# Side-chain substitutions in a minibinder against a phage tail terminator protein

The target was a phage tail terminator family protein from Apilactobacillus.

Target sequence: MLLELINSKLVDIFGENITIYRENVKAGFEEPAFFVPSSSIKSKPLLNKVYNIVYSCQVIYFPRPDHVNDDIESTELDLTFNFLDLKDYTVHNREFTKSDDALVFTFDIYGWVNPNKEGTKMKNLAN

Starting binder sequence: SSRRDRALIRAARRAFRRALREASGGDDGDVSEAERRAVFERLRRILERYFPAFLSRYSAAELRALLEE

Co-folded model of the target and the binder:
């Protein structure tokens, strides 16, 4: 679900012709491309009255090989202006890091996971 | 203007046009002046937060004109 929202947002910002890899590929990794595998999302519980979970998200962009610095700068700026929300979720704590000719974009999504999805455990805790 | 300022203006202009398309519901119909002003002010708040030095170099009218190009 969150991965689909990220992918949809990237398409909305950059157009349907962008390349997004959702998993490692054995050969033929084309550039430019976004890399957003399932491992890009890590979740942690929160002690918070409004949210009980945080999703730490990562999106990696591999730029055009012939225009690395300009493409990274342009992509970072487009993300800055446009990557503000994912449907009903607000994007928090946006950070950009340049590493090995790639742009690493990280952000947080706060959410609420229904405590009773664990079933019997939740009933016991609520008592 | 500097090369960095030109990159910022281009990115802000793309964001402005994208936001106007969203305000029209994806239709190319006219967006009211009130809606255009609201989109502009939203972008100005982003510029104030992330690029305050850039924002200080342009009046609101100058910036609006650059984004409307």
């Amino acid at each position: 679900m969150l991965l689909e929202l990220i992918n949809s947002k990237l398409v909305d910002i950059f157009g349907e012709n962008i390349t997004i890899y959702r998993e490692n590929v054995k050969a033929g990794f084309e550039e430019p491309a976004f890399f957003v595998p399932s491992s890009s999302i890590k979740s942690k519980p929160l002690l918070n009255k409004v949210y009980n979970i945080v999703y730490s998200c990562q999106v990696i962009y591999f730029p055009r090989p012939d225009h690395v610095n300009d493409d990274i700068e342009s992509t970072e700026l487009d993300l800055t202006f446009n990557f503000l929300d994912l449907k009903d979720y607000t994007v928090h704590n946006r950070e950009f890091t340049k590493s090995d000719d790639a742009l690493v974009f990280t952000f947080d999504i706060y959410g609420w996971v229904n405590p009773n999805k664990e079933g019997t455990k939740m009933k016991n805790l609520a008592n | 203007s500097s090369r960095r300022d030109r990159a910022l203006i281009r990115a802000a202009r793309r964001a402005f046009r994208r936001a106007l398309r969203e305000a029209s519901g994806g239709d190319d119909g006219d967006v009211s002046e009130a809606e255009r002003r609201a989109v502009f002010e939203r972008l100005r708040r982003i510029l104030e937060r992330y690029f305050p030095a850039f924002l200080s170099r342009y009046s609101a009218a100058e910036l609006r004109a650059l984004l409307e190009e």

All structures and effects described here were predicted by computation and judged at the binding interface; none was measured.

## Step 1. p.Leu8Ile

The predicted outcome of p.Leu8Ile for engagement of the target was an improvement. In helix 1 of the binder, Leu8 had rested against the target's Leu77 and Phe81. Isoleucine, equally hydrophobic but branched closer to the backbone, kept only Leu77, and binder Arg18 lost its packing against target Asn82. These losses did not explain the gain. The variant became the parent sequence, on which the next substitution was made.

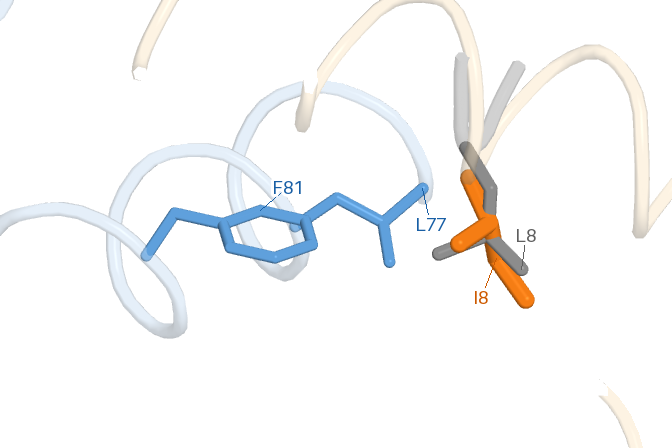
Binder p.Leu8Ile beside target Leu77 and Phe81, with the old side chain in gray, the new one in orange and target residues in blue. In every panel, a dashed line is a polar contact in that particular model; some don't hold up in repeat predictions, and the text doesn't count them.

## Step 2. p.Arg18His

In helix 1 of the binder, p.Arg18His had a neutral influence on predicted binding. Arginine had donated a hydrogen bond to the backbone of target Asp12, a residue that the shorter histidine only grazed. Binder Glu22 came near the like-charged Asp12, and binder Tyr50 lost its hydrogen bond to target Arg94. Neither bond appeared essential in this setting. The parent sequence kept Arg18.

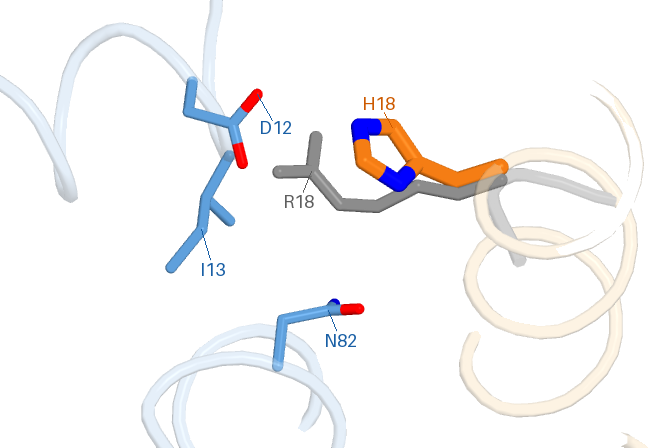
Binder p.Arg18His with target Asp12, Ile13 and Asn82.

## Step 3. p.Ala7Arg/p.Ala15Ser/p.Asp27Asn

The p.Ala7Arg/p.Ala15Ser/p.Asp27Asn variant was predicted to be a severely impaired binder. In the parent's helix 1, Ala7 had lightly brushed target Glu73 and Leu77, and Ala15 had lain against target Phe81. Binder Asp27, in a loop, had made no lasting contact. The variant could not be placed reliably on the target, so the loss could not be traced to any one substitution. None was retained.

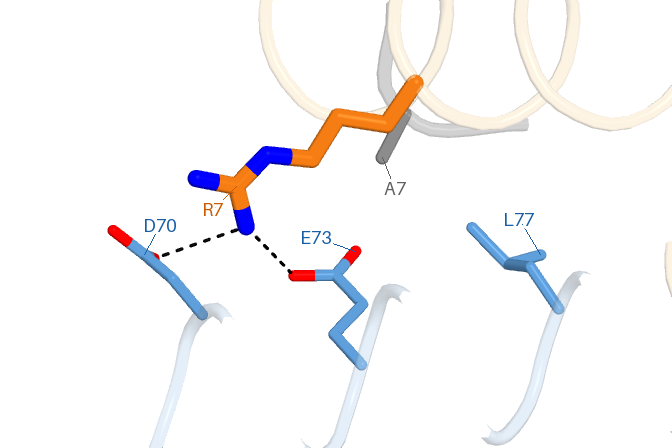
Binder p.Ala7Arg with target Asp70, Glu73 and Leu77.

## Step 4. p.Ala15Ser/p.Glu22Lys/p.Leu47Ile

Predicted binding after p.Ala15Ser/p.Glu22Lys/p.Leu47Ile was improved. Binder Ser15 preserved alanine's packing against target Phe81 and added a hydrogen bond to target Asn82. Farther along helix 1, where Glu22 had lacked a stable partner, lysine formed a salt bridge with target Asp12, as did binder Arg18. In helix 2, Ile47 met Phe81 as leucine had.

Exchanging a negative charge for a positive one near Asp12 was a plausible source of the gain, although this step did not separate the substitutions. All three passed into the new parent sequence.

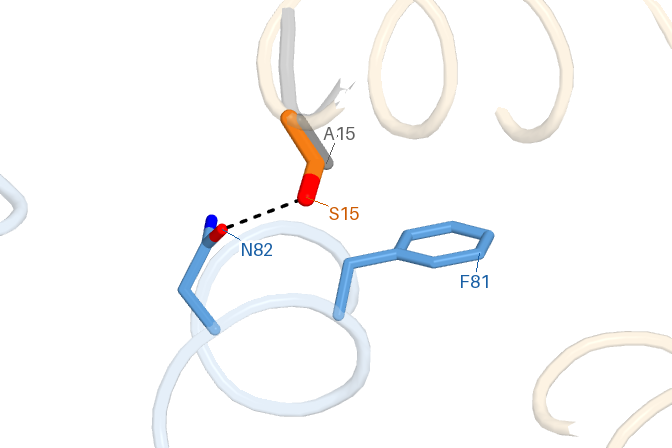
Binder p.Ala15Ser with target Phe81 and Asn82.

## Step 5. p.Glu69Gln

The p.Glu69Gln mutant was expected to bind much as the parent sequence did. The substitution removed a negative charge from the binder's last residue, outside the helices. Neither side chain held a contact with the target, which probably explained the indifference. Glu69 was kept.

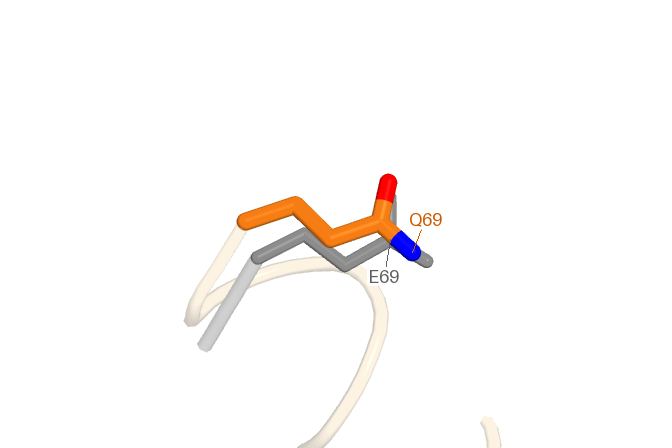
Binder p.Glu69Gln, with no target residue close enough to be drawn.

## Step 6. p.Ser15Ala

The computed outcome of the reversion p.Ser15Ala was essentially no change. Alanine still lay against target Phe81 but had no hydroxyl for target Asn82, which instead formed a hydrogen bond with binder Arg18. That arginine also packed against target Ile13. The serine's bond thus seemed replaceable, suggesting that the gain in step 4 owed more to Lys22, Ile47 or both. Ser15 remained in the parent sequence.

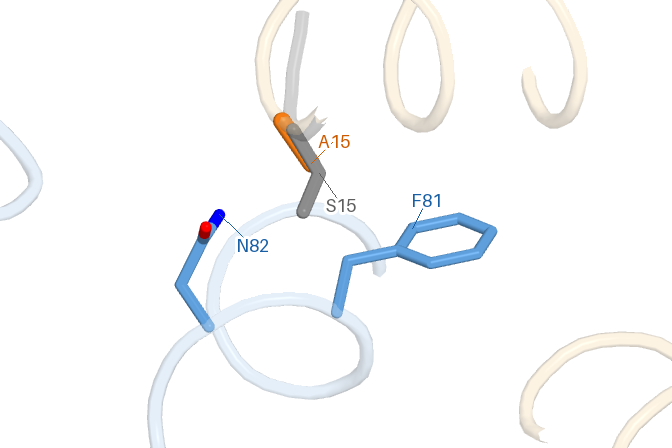
Binder p.Ser15Ala with target Phe81 and Asn82.

## Step 7. p.Ile9Leu

Within helix 1, p.Ile9Leu was neutral for modelled binding. The exchange of isomers resembled step 1 in reverse, but binder position 9, unlike its neighbour, made no persistent target contact with either side chain. Branching presumably mattered little away from the contact surface. The substitution was not adopted.

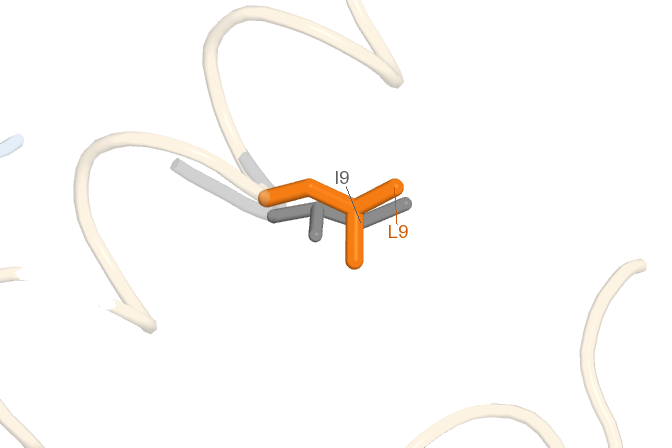
Binder p.Ile9Leu, with no target residue near enough to appear.

## Step 8. p.Leu43Arg

For the p.Leu43Arg variant, the predicted verdict was an equivalent binder. Leu43, in binder helix 2, had packed against target Phe81, whereas arginine made only glancing contact with the ring. Tolerance of a charge here suggested that the position lay at the rim of the hydrophobic patch, where a flexible side chain could reach water. The parent sequence retained leucine.

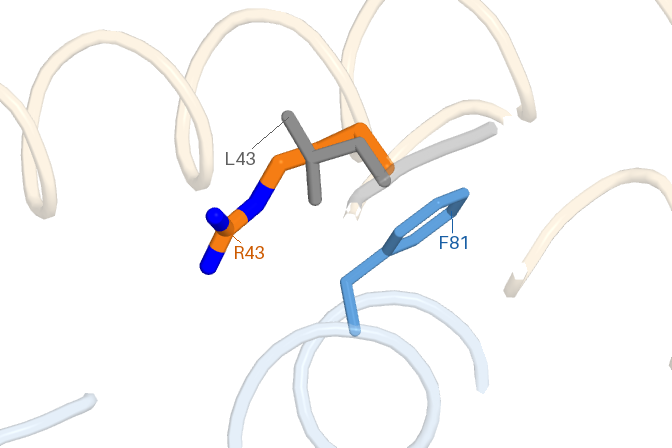
Binder p.Leu43Arg with target Phe81.

## Step 9. p.Arg4Met/p.Arg18Ile/p.Phe51Ser

Computed binding after p.Arg4Met/p.Arg18Ile/p.Phe51Ser was greatly reduced. Binder Met4 kept arginine's packing against target Glu73 but could not keep the salt bridge. Ile18 only skimmed target Asp12, Ile13 and Asn82, and the bridges to Asp12 from both position 18 and binder Lys22 disappeared. In a binder loop, Phe51 had covered target Leu77, Thr80 and Phe81, while serine engaged none of them.

Binder Tyr50 gained contact with Leu77, and binder Arg14 bonded to the backbone of Ile13, evidently without compensating. Charge pairing and hydrophobic cover were lost together, so their shares remained unknown. The parent sequence stood.

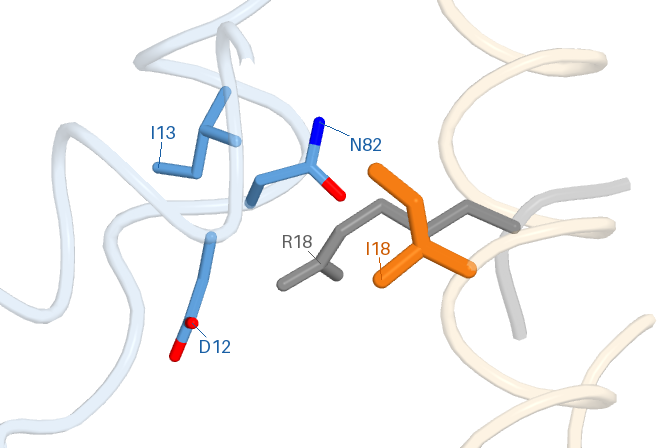
Binder p.Arg18Ile with target Asp12, Ile13 and Asn82.

## Step 10. p.Ala7Met/p.Ser15Asn/p.Phe51Gly

The p.Ala7Met/p.Ser15Asn/p.Phe51Gly mutant was expected to bind far less avidly than the parent sequence. No dependable binding geometry emerged. The substitutions enlarged binder Ala7 near target Glu73 and Leu77, replaced the serine that met target Phe81 and Asn82, and removed the ring that covered target Leu77, Thr80 and Phe81. Loss of Phe51, shared with step 9, was a reasonable suspect but was never tested alone. The variant was discarded.

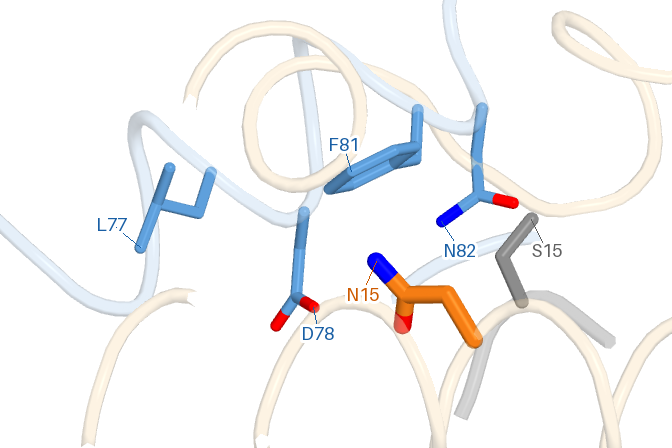
Binder p.Ser15Asn, with the variant laid onto the earlier design's pose, beside target Leu77, Asp78, Phe81 and Asn82.

## Step 11. p.Arg4His/p.Arg14Asn/p.Ser15Val

The predicted outcome of p.Arg4His/p.Arg14Asn/p.Ser15Val was a large loss. In the parent, binder Arg4 had paired with target Glu73, and binder Arg14 had formed a salt bridge with target Asp78 and a hydrogen bond with target Ser74. Histidine and asparagine offered less reach and little or no charge, while valine lacked the hydroxyl of Ser15. Poorer complementarity to this acidic helix may have contributed, but the variant's placement was too uncertain to tell. The parent sequence was unchanged.

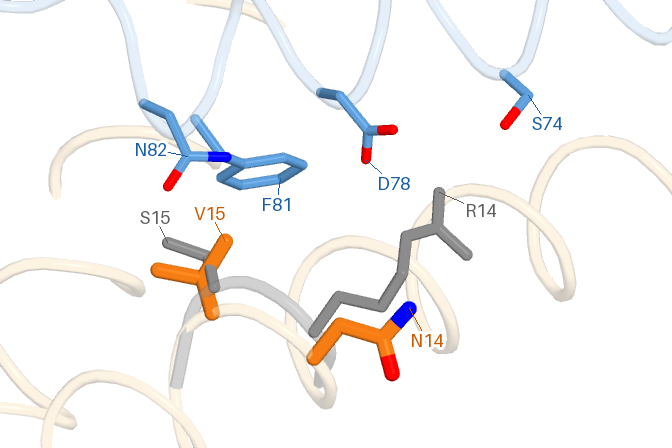
Binder p.Ser15Val and p.Arg14Asn with target Ser74, Asp78, Phe81 and Asn82.

## Step 12. p.Ala11Val

Within helix 1, p.Ala11Val strongly disfavored predicted binding. Binder Ala11 had fitted against target Leu77 and Phe81, and valine touched both as well as target Asp78. Binder Arg18 gained a hydrogen bond to target Asn82 and moved away from the like-charged target Lys9.

Although these changes looked favorable, valine's extra methyl groups probably crowded a close fit and pressed nonpolar surface against a carboxylate. Its lower helix propensity may have added to the cost. Ala11 was retained.

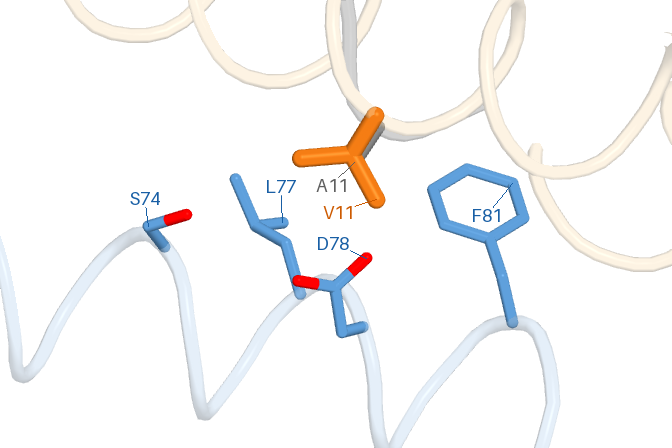
Binder p.Ala11Val with target Ser74, Leu77, Asp78 and Phe81.

## Step 13. p.Ala7Tyr

The p.Ala7Tyr variant was modelled as an equivalent binder. Where binder Ala7 had scarcely reached target Glu73 and Leu77, tyrosine packed against target Asp70 and Glu73 and formed a hydrogen bond with Asp70. The position evidently had room for a ring, so bulk there was unlikely by itself to explain steps 3 and 10. The added contacts brought no clear benefit, and alanine stayed.

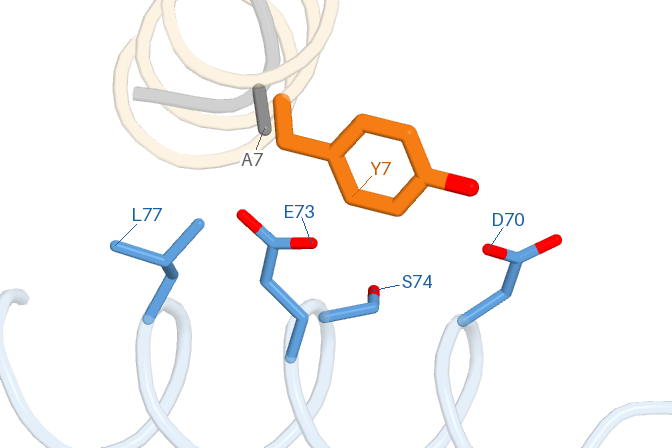
Binder p.Ala7Tyr with target Asp70, Glu73, Ser74 and Leu77.

## Step 14. p.Ser15Trp

Predicted binding after p.Ser15Trp was about the same. Tryptophan maintained the packing against target Phe81 and exchanged serine's hydrogen bond to target Asn82 for one to the Phe81 backbone. Binder Arg18 again took over Asn82 and drew away from target Lys9. With alanine, serine and tryptophan performing alike, binder position 15 appeared permissive in size. The parent sequence kept serine.

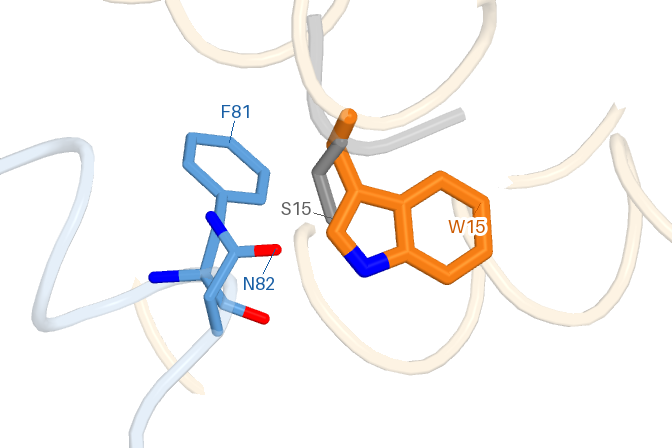
Binder p.Ser15Trp with target Phe81 and Asn82.

## Step 15. p.Arg3His/p.Ala7Lys/p.Arg18Val

The p.Arg3His/p.Ala7Lys/p.Arg18Val mutant was predicted to bind much less avidly than the parent sequence. Binder Arg3 had formed salt bridges with target Asp70 and Glu73. Histidine let go of both, although binder Lys7 took them up and also packed against Glu73. Val18 lost the bridge to target Asp12, and binder Ser15 lost contact with target Phe81.

Resupplying charge near Asp70 was therefore not enough. As in step 9, a branched hydrophobic residue at position 18 accompanied a large loss, but in neither case was it isolated. The variant was set aside.

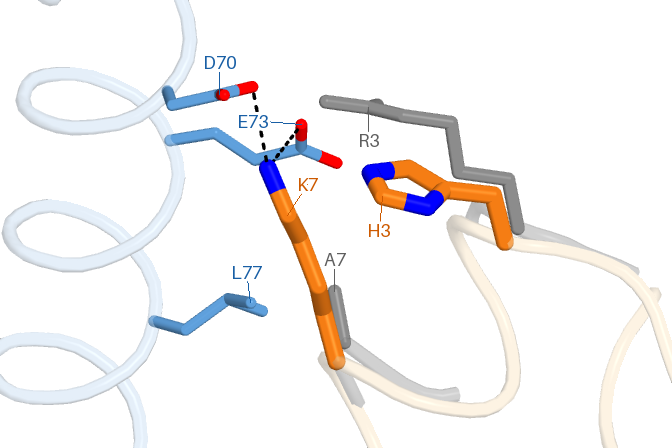
Binder p.Ala7Lys and p.Arg3His with target Asp70, Glu73 and Leu77.

## Step 16. p.Arg3Lys/p.Ala11Gly/p.Arg14Gly

The computed outcome of p.Arg3Lys/p.Ala11Gly/p.Arg14Gly was a severe loss. Lysine conserved the binder's charge opposite target Asp70 and Glu73. The glycines, however, removed the methyl group that met target Leu77 and Phe81 and the arginine that held target Ser74 and Asp78. They might also have loosened helix 1, though no trustworthy complex was available to distinguish these explanations. Nothing was carried forward.

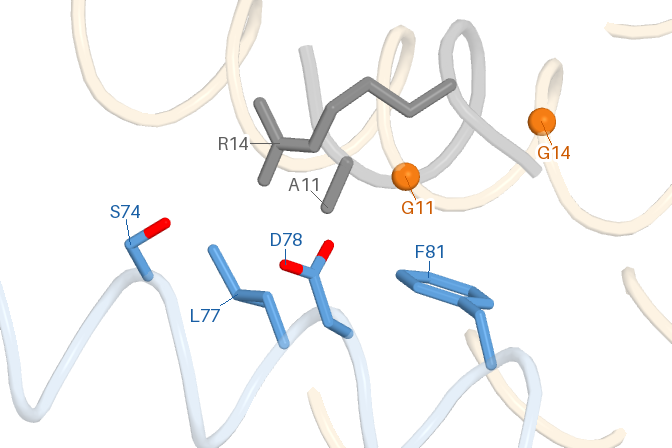
Binder p.Ala11Gly and p.Arg14Gly with target Ser74, Leu77, Asp78 and Phe81.

## Step 17. p.Ala7Gly/p.Ala12Arg/p.Lys22Met

In helix 1, p.Ala7Gly/p.Ala12Arg/p.Lys22Met heavily disfavored modelled binding. Binder Ala12 had sat against target Phe81, where a long, charged arginine may not have fitted. Methionine could not reproduce the salt bridge from Lys22 to target Asp12, and glycine replaced a helix-favoring alanine near target Glu73 and Leu77. The variant's position on the target was unresolved, leaving each explanation tentative. The parent sequence was retained.

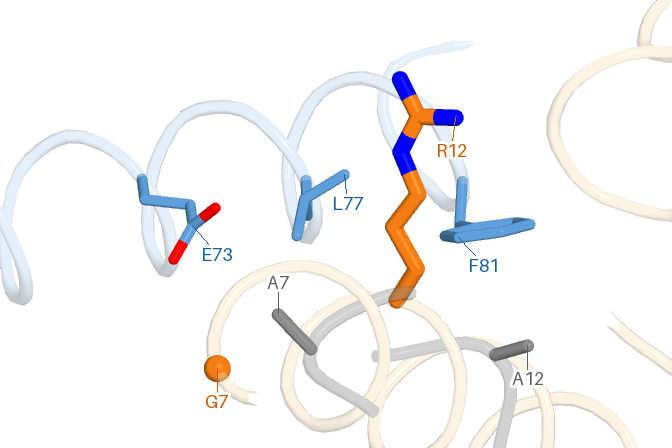
Binder p.Ala12Arg and p.Ala7Gly, with the variant laid onto the earlier design's pose, beside target Glu73, Leu77 and Phe81.

## What the target asked of a binder

The best design was the product of step 4, carrying p.Leu8Ile/p.Ala15Ser/p.Glu22Lys/p.Leu47Ile. Its interface was modelled with confidence, and it was predicted to bind far better than the starting design.

Final binder sequence: SSRRDRAIIRAARRSFRRALRKASGGDDGDVSEAERRAVFERLRRIIERYFPAFLSRYSAAELRALLEE

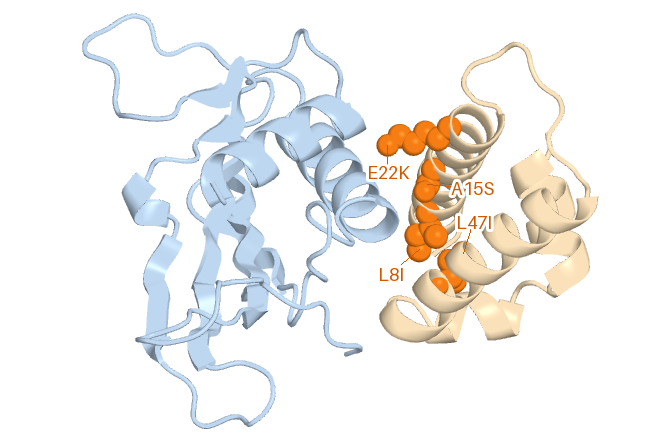
The whole final complex, with the target in pale blue, the binder in pale orange and side chains that differ from the start as orange spheres.

The predictions favored close hydrophobic packing around target Phe81 and its neighbours Leu77, Thr80 and Leu84. Binder Ala11 and Ala12 supplied small side chains from helix 1, while Ile46, Ile47, Tyr50 and Phe51 supplied larger aliphatic and aromatic ones. Isoleucine was preferred to leucine at position 8, for reasons the contacts did not reveal.

Around this patch, the predictions favored long, positively charged side chains facing the target's acids: binder Arg3 at Asp70 and Glu73, Arg4 at Glu73, Arg14 at Asp78, and Arg18 and Lys22 at Asp12. Most of this evidence came from combined substitutions, and histidine was tolerated at position 18 before Lys22 was introduced. Binder positions 7, 9, 15, 43 and 69 each accepted a lone substitution without clear gain or loss.

The clearest thing to avoid was added, branched bulk at binder position 11, where valine alone caused a large predicted loss. Less directly, the predictions argued against removing the Phe51 ring, stripping several positive charges at once, placing arginine at position 12 or introducing glycine into helix 1.